The target is an antibiotic biosynthesis monooxygenase from an unclassified Prevotella.

Target sequence: MIRLNCFFTLADEEKKKAFVSLAQELVEKSRTDAGCIAYDILFSCTNPLAGMICETWQDQASLDLHAHAEHFTRLVPQIKALTVEGMKRDDFLF

Starting nanobody, numbered sequentially along the chain: EVQLQESGGGLVQAGGSLRLSCAASGSTFSTLSAGWYRQAPGKQREVVAVILSDGSAAYVDSVKGRFTISRDNAKNTVYLQMNSLKPEDTAVYYCNVFDKRVDYIFEWGKGTLVTVSS

Predicted complex (target, then binder):
């Protein structure tokens, strides 16, 4: 299985409001992707403008399909554009 | 930017076969990944198959064993061989190309209609 932790920071609460709207759709649709075991977006309790997208995928093929899904290709560029410096992704095989 | 032209759709009886082609114009096709997508009436556009620049491929479960994605880098073309077609495969089929090192670069073509009659 593959775990992804995608860290991000937002500049202000206006950016966060826009981010959450897009993120709710991304989470809902990504959870229905084949091989998705877990998918959520979480915010830090010590910095409410910092967060992480956490994902667990059955295998590399499932992740490759997800990365090319319509909702990914439409929403992820918009989500990244709202972040201060994009996302830092840490990949874990287990 | 890459421009895409899908072709090869048509009307076919259930159990039949079609081969879709996607011609890409623009620069470095061989370094990109590519995907085939479909959109049935009233449904969202969904990925069907992907092929990475190294030739490795992945398929959604509903088409595994029936569909084969392939690429010809010399012709800047991606193919989808569709065998054992079912009425639920009826959709407009689109291709796209991606660079996974940067945010995806995509421009949807007009698509090609596949109709599978029972």
């Amino acid at each position: 299985m593959i775990r992804l932790n995608c860290f991000f920071t937002l500049a202000d609460e206006e950016k966060k409001k826009a981010f959450v709207s897009l993120a709710q759709e991304l989470v809902e649709k990504s959870r229905t992707d084949a091989g998705c075991i877990a998918y959520d977006i979480l915010f830090s309790c010590t910095n409410p403008l910092a967060g992480m997208i956490c994902e667990t995928w059955q295998d590399q093929a499932s992740l490759d399909l997800h990365a090319h899904a319509e909702h990914f290709t439409r929403l992820v560029p918009q989500i990244k554009a709202l972040t201060v410096e994009g996302m830092k992704r840490d990949d874990f095989l287990f | 930017e890459v421009q895409l032209q899908e072709s090869g759709g048509g009307l076919v009886q259930a159990g039949g076969s079609l081969r879709l082609s996607c011609a890409a114009s623009g620069s470095t096709f061989s370094t990109l990944s590519a995907g085939w997508y479909r959109q049935a009436p009233g449904k969202q556009r969904e990925v069907v198959a992907v092929i990475l620049s190294d030739g490795s491929a992945a398929y959604v479960d509903s088409v595994k064993g029936r569909f084969t994605i392939s690429r010809d880098n010399a012709k800047n073309t991606v193919y989808l061989q569709m065998n054992s077609l079912k009425p639920e495969d009826t959709a407009v089929y689109y291709c796209n190309v991606f660079d996974k090192r940067v945010d995806y670069i995509f421009e949807w073509g007009k698509g090609t209609l596949v109709t599978v009659s029972s």

All structures and binding effects described here are inferred by computation, not observed in experiments.

## Candidate 1: L52R and F98M

The starting nanobody is our first baseline. Its Leu52, in CDR2, grazes target Asp64 and His68, while Phe98, in CDR3, rests against His68 and Thr73. Set against this baseline, the L52R/F98M variant is predicted to bind better.

Arg52 lies along Gln60 and Asp64, and Met98 meets Ala67 and His68. Framework Tyr37 shifts its hydrogen bond from the backbone of His68 to the side chain, while binder Val47 loses Ala69 and Val60 loses Leu65. A positive charge plausibly suits Asp64, and flexible methionine may fit better beside His68, but neither swap is isolated. Both enter the baseline.

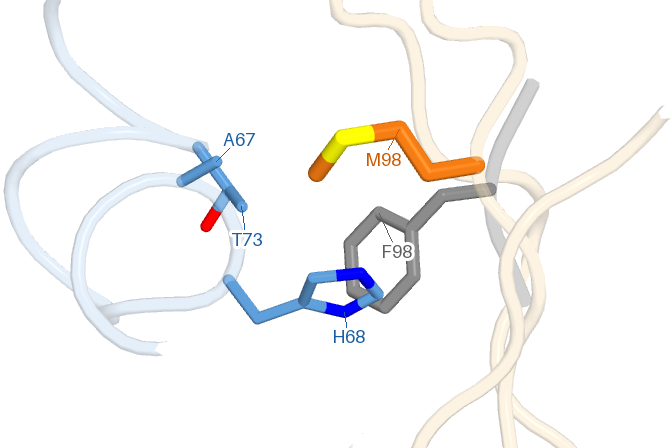
F98M beside target Ala67, His68 and Thr73, with the old side chain gray, the new one orange and target residues blue. Here and below, any dashes link polar atoms that lie close in one sampled model; the text follows the consensus of the predictions, so the two can differ.

## Candidate 2: A34Q and Y59K

Ala34 in CDR1 only brushes target His68, as Tyr59 in CDR2 does Leu65. When these swaps are examined together, predicted binding is greatly diminished.

Both new residues remain marginal, and binder Ser33 gains contact with His68, so the contacts do not explain the drop. The baseline stands.

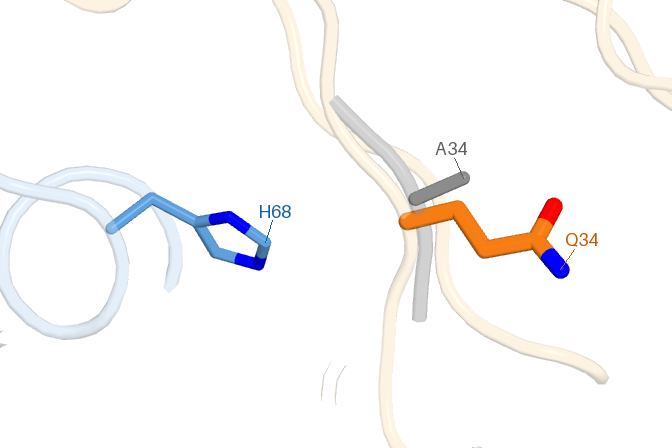
A34Q near target His68.

## Candidate 3: S33V and A58L

Ser33 in CDR1 hydrogen-bonds to target His68, and Ala58 in CDR2 nestles against Ala61 and Leu65. With S33V and A58L, modelled binding weakens sharply.

No reliable binding arrangement emerges. Valine cannot make serine's hydrogen bond, and leucine may crowd the target helix; either could be responsible. Both are discarded.

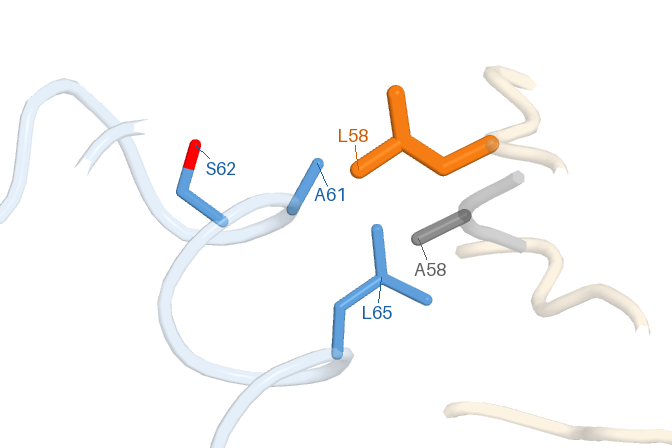
A58L beside target Ala61, Ser62 and Leu65.

## Candidate 4: V50I

Val50 in CDR2 sits against target Asp64, Leu65 and His68. Compared with the baseline, the V50I variant is computed to be a far poorer binder.

The complex can no longer be placed with confidence. Isoleucine adds just one carbon, which suggests that valine already fills the available space. Val50 stays.

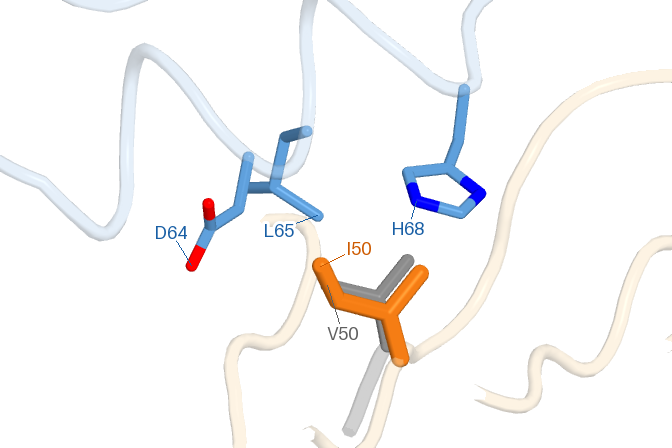
V50I among target Asp64, Leu65 and His68.

## Candidate 5: A58S and Y59T

Binder Ala58 contacts target Ala61 and Leu65, with Tyr59 at the fringe of Leu65. Here the pair of swaps diminishes predicted binding.

Ser58 and Thr59 keep those contacts, but Leu65 loses binder Val47 and gains Val60. A hydroxyl may be unwelcome on this nonpolar patch, or removing tyrosine may shift the nearby framework. Neither swap is kept.

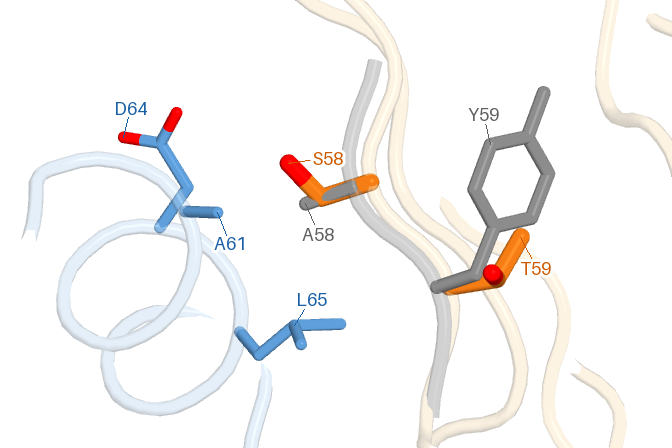
A58S and Y59T near target Ala61, Asp64 and Leu65.

## Candidate 6: A58I and I105L

Ala58 faces target Ala61 and Leu65, and Ile105 in CDR3 leans on Thr73. With A58I and I105L, expected binding falls steeply.

The model finds no dependable fit. Both swaps preserve hydrophobicity, so shape is the likelier problem, though the blame cannot be divided. The baseline is unchanged.

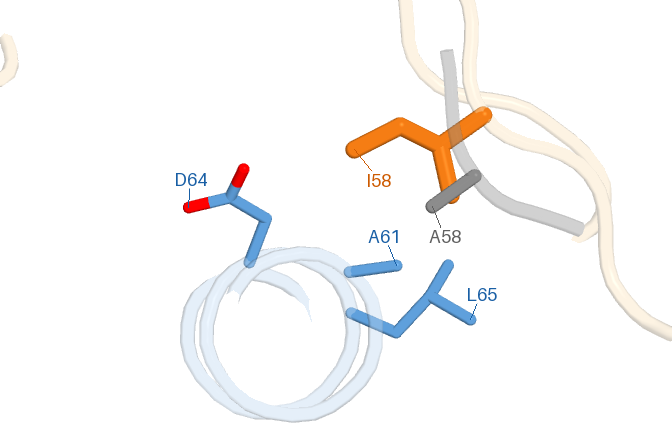
A58I beside target Ala61, Asp64 and Leu65.

## Candidate 7: S33F and A58Q

These swaps replace the binder's hydrogen-bonding partner for target His68 and its methyl group against Ala61 and Leu65. The variant's predicted binding is far inferior to the baseline's.

Its position on the target is uncertain. Both side chains are much larger than before and may hold the surfaces apart. Both are dropped.

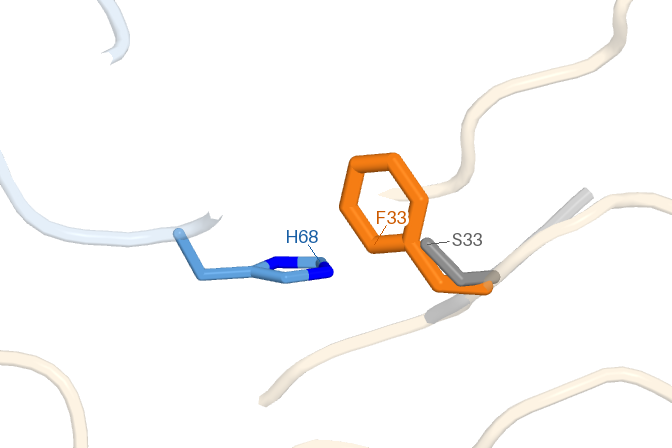
S33F near target His68, overlaid on the baseline's pose.

## Candidate 8: A58T and D103E

Alongside the Ala58 contact with target Ala61 and Leu65, this candidate alters Asp103 in CDR3, which touches Phe72 and forms a salt bridge with Lys80. Computed binding is greatly diminished.

No trustworthy complex results. Glutamate keeps the charge but reaches farther, and threonine adds a branch; either might spoil a close fit. Neither is retained.

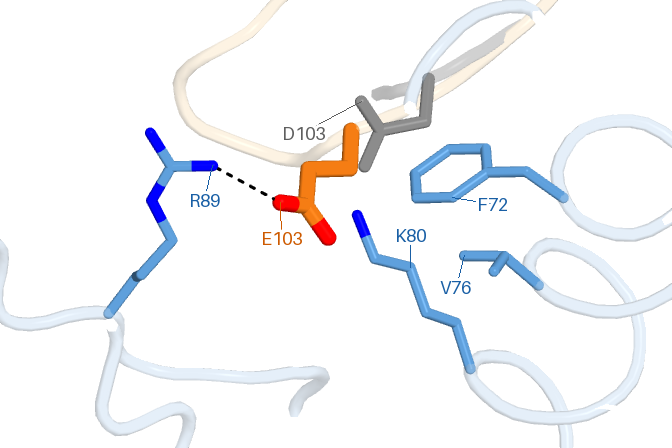
D103E among target Phe72, Val76, Lys80 and Arg89.

## Candidate 9: A58L

Now Ala58, which lies against target Ala61 and Leu65, changes alone. With A58L, predicted binding weakens sharply.

Again the nanobody finds no convincing placement. This swap is therefore sufficient to reproduce the loss in candidate 3, and limited room is a reasonable inference even though the patch is hydrophobic. Ala58 stays.

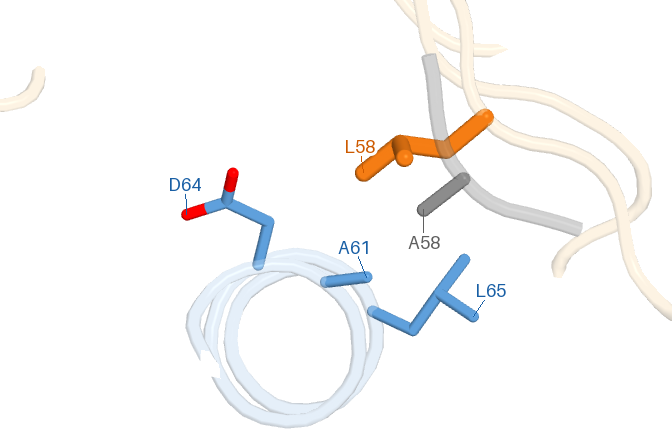
A58L against target Ala61, Asp64 and Leu65.

## Candidate 10: Y59R

Binder Tyr59 makes only glancing contact with target Leu65. Against the baseline, the Y59R variant is predicted to bind less well.

Arg59 is equally peripheral, but binder Val47 loses Leu65, as it does in candidate 5. Tyrosine may support the neighboring binding surface indirectly, and it remains in the baseline.

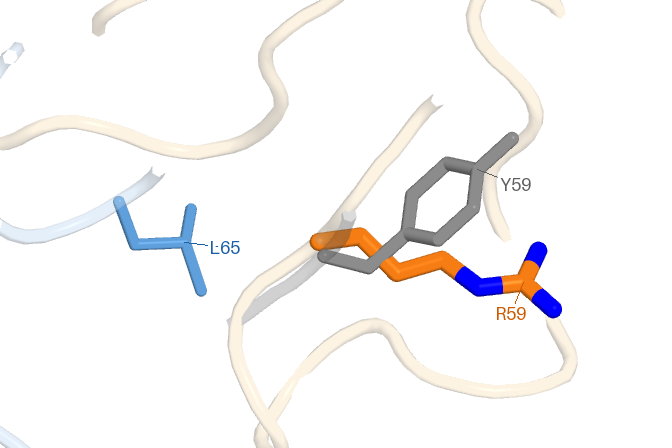
Y59R near target Leu65.

## Candidate 11: S33K and D103T

Binder Ser33 hydrogen-bonds to target His68, while Asp103 meets Phe72 and pairs with Lys80. Together, these swaps greatly diminish modelled binding.

The binding geometry is unresolved. Threonine cannot form the salt bridge, and lysine may be too long beside His68, but their effects are inseparable here. The baseline holds.

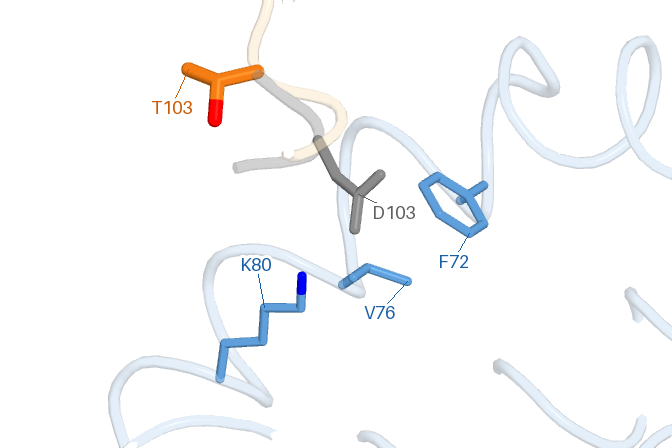
D103T near target Phe72, Val76 and Lys80, overlaid on the baseline's pose.

## Candidate 12: K100R

Lys100 in CDR3 just reaches target Asp64. With K100R, predicted binding improves.

Arg100 settles against Ala67, although it also approaches the similarly charged target Arg89. Its broad, flat guanidinium group may add enough contact to outweigh that repulsion. K100R joins the baseline.

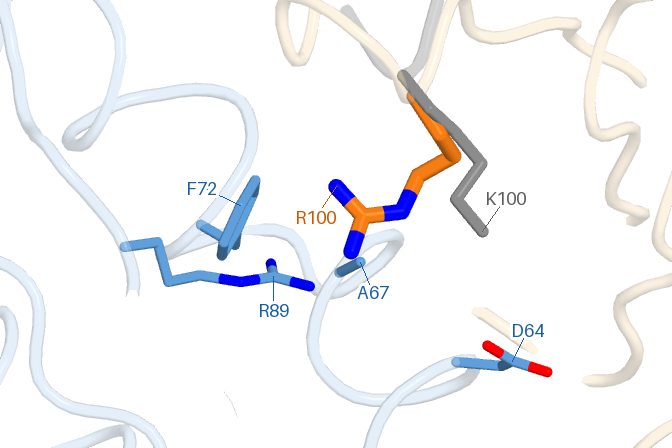
K100R among target Asp64, Ala67, Phe72 and Arg89.

## Candidate 13: F106L

Phe106 in CDR3 touched target Thr73 in the starting design but has no consistent partner in the current baseline. By comparison, the F106L variant's computed binding is inferior.

Leu106 also stays clear. Binder Tyr37 gains a hydrogen bond to the His68 backbone, Arg100 a salt bridge with Asp64, and Val102 a backbone hydrogen bond to Lys80. These gains do not explain the decline; perhaps the aromatic ring supports the loop. Phe106 stays.

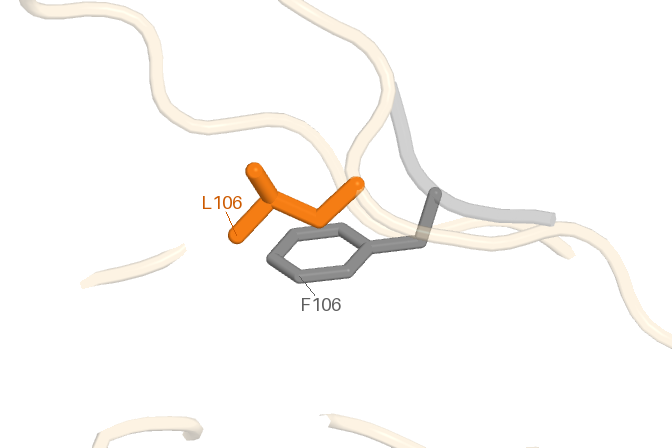
F106L, with no target residue close enough to draw.

## Candidate 14: S33T and A34V

Binder Ser33 hydrogen-bonds to target His68, which Ala34 only skims. Here predicted binding is much diminished by the swaps.

Thr33 keeps a hydroxyl yet loses the bond, and both new residues merely graze His68. Binder Asp103 loses Phe72, and Arg100 moves away from Arg89. The added branching may disturb the local geometry. Both swaps are set aside.

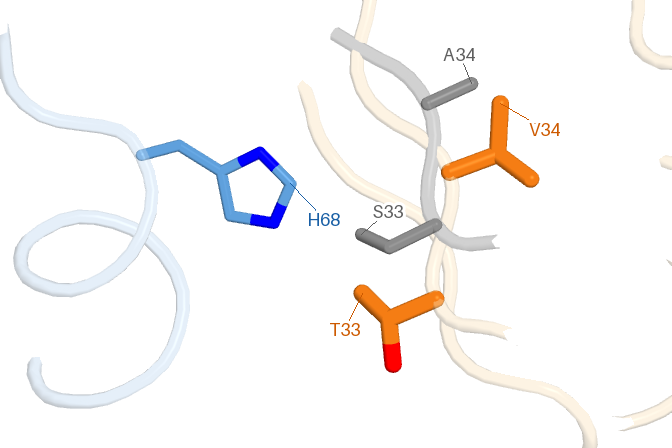
S33T and A34V near target His68.

## Candidate 15: A34V and R52K

Ala34 is at the edge of target His68, while Arg52 lies along Gln60 and Asp64, forming a salt bridge with the latter. With A34V and R52K, expected binding weakens greatly.

Lys52 preserves the salt bridge but loses Gln60, and binder Arg100 loses Ala67. Arginine's shape may matter beyond its charge, but Val34, still marginal and shared with candidate 14, could also be responsible. Neither is adopted.

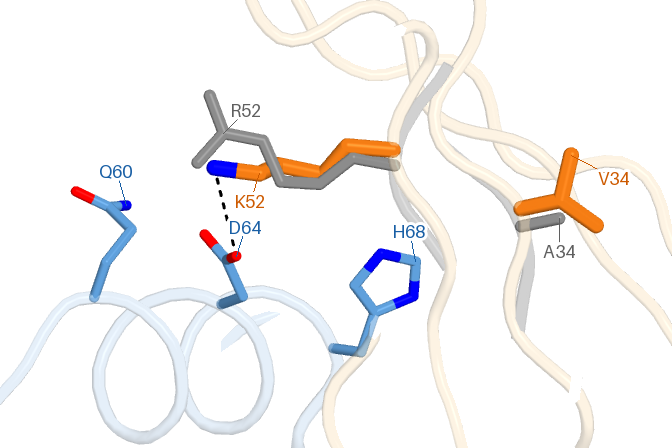
R52K and A34V near target Gln60, Asp64 and His68.

## Candidate 16: A58N and Y59R

Binder Ala58 rests on target Ala61 and Leu65, and Tyr59 brushes Leu65. This variant is predicted to bind far less well than the baseline.

The new residues retain those contacts, but binder Arg52 loses Gln60. Y59R alone cost less against the earlier baseline, suggesting that the larger, polar Asn58 adds a penalty. The baseline is kept.

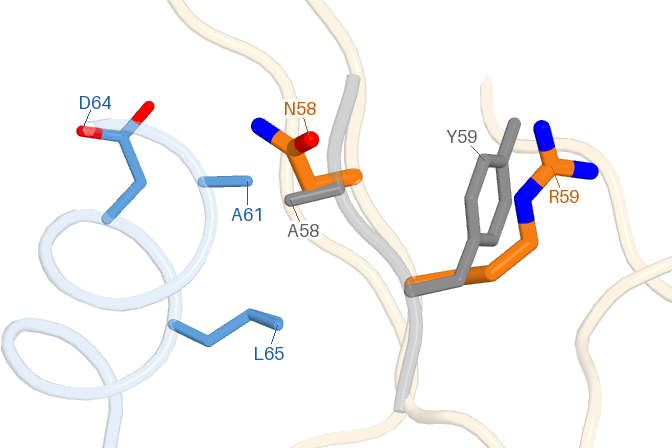
A58N and Y59R beside target Ala61, Asp64 and Leu65.

## Candidate 17: S56G and Y104E

Neither Ser56 in CDR2 nor Tyr104 in CDR3 has a lasting contact with the target. Examined together, the swaps enhance predicted binding.

The new residues also lie off the interface, but binder Arg100 and Val102 gain backbone hydrogen bonds to target Arg89 and Lys80, respectively. An indirect effect on loop shape is plausible, though neither swap can be credited alone. Both are carried forward.

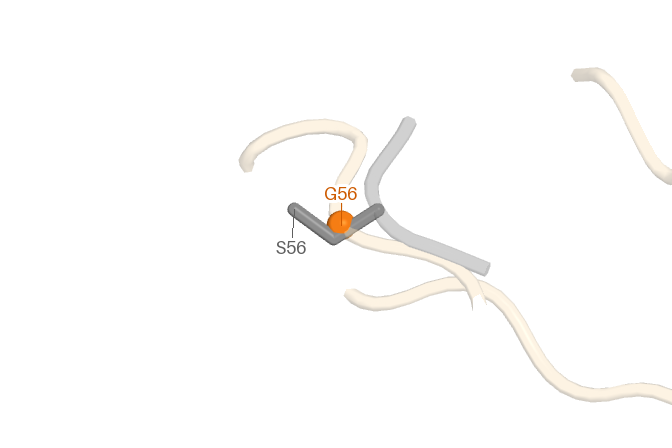
S56G, with no target residue close enough to draw.

## What the predictions favor

The best design combines L52R, S56G, F98M, K100R and Y104E. It has a confidently modelled interface and is predicted to bind far better than the start.

Final sequence: EVQLQESGGGLVQAGGSLRLSCAASGSTFSTLSAGWYRQAPGKQREVVAVIRSDGGAAYVDSVKGRFTISRDNAKNTVYLQMNSLKPEDTAVYYCNVMDRRVDEIFEWGKGTLVTVSS

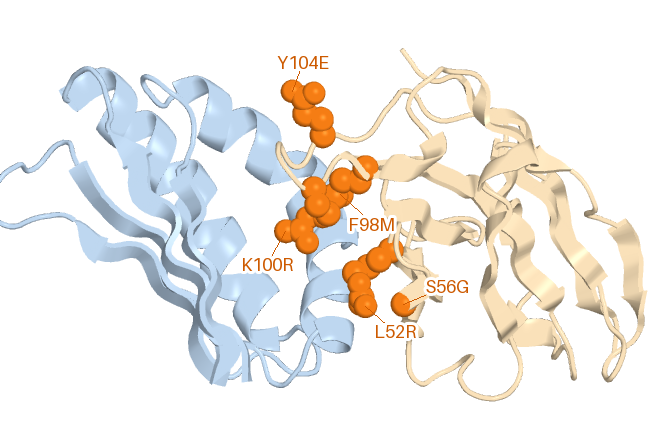
The final complex, with the target pale blue, the binder pale orange and side chains that differ from the start as orange spheres.

The predictions favor a close fit around target His68, with hydrogen bonds from binder Ser33 and Tyr37 and nonpolar contact from Val47, Val50 and Met98. Target Ala61 and Leu65 suit compact, nonpolar partners, especially alanine at binder position 58 and, for Leu65, valine at 50.

Around this core, they favor arginine at binder position 52 for Gln60 and Asp64, and at 100 for Ala67. Binder Asp103 supplies a short acidic side chain that touches Phe72 and pairs with Lys80 and Arg89, while Ile105 covers Thr73.

They argue against added bulk at binder positions 50 and 58 and, less certainly because those swaps always came in pairs, against changing Ser33, Ala34 or Asp103. They also favor keeping the aromatic Tyr59 and Phe106, even though these make little or no direct contact with the target.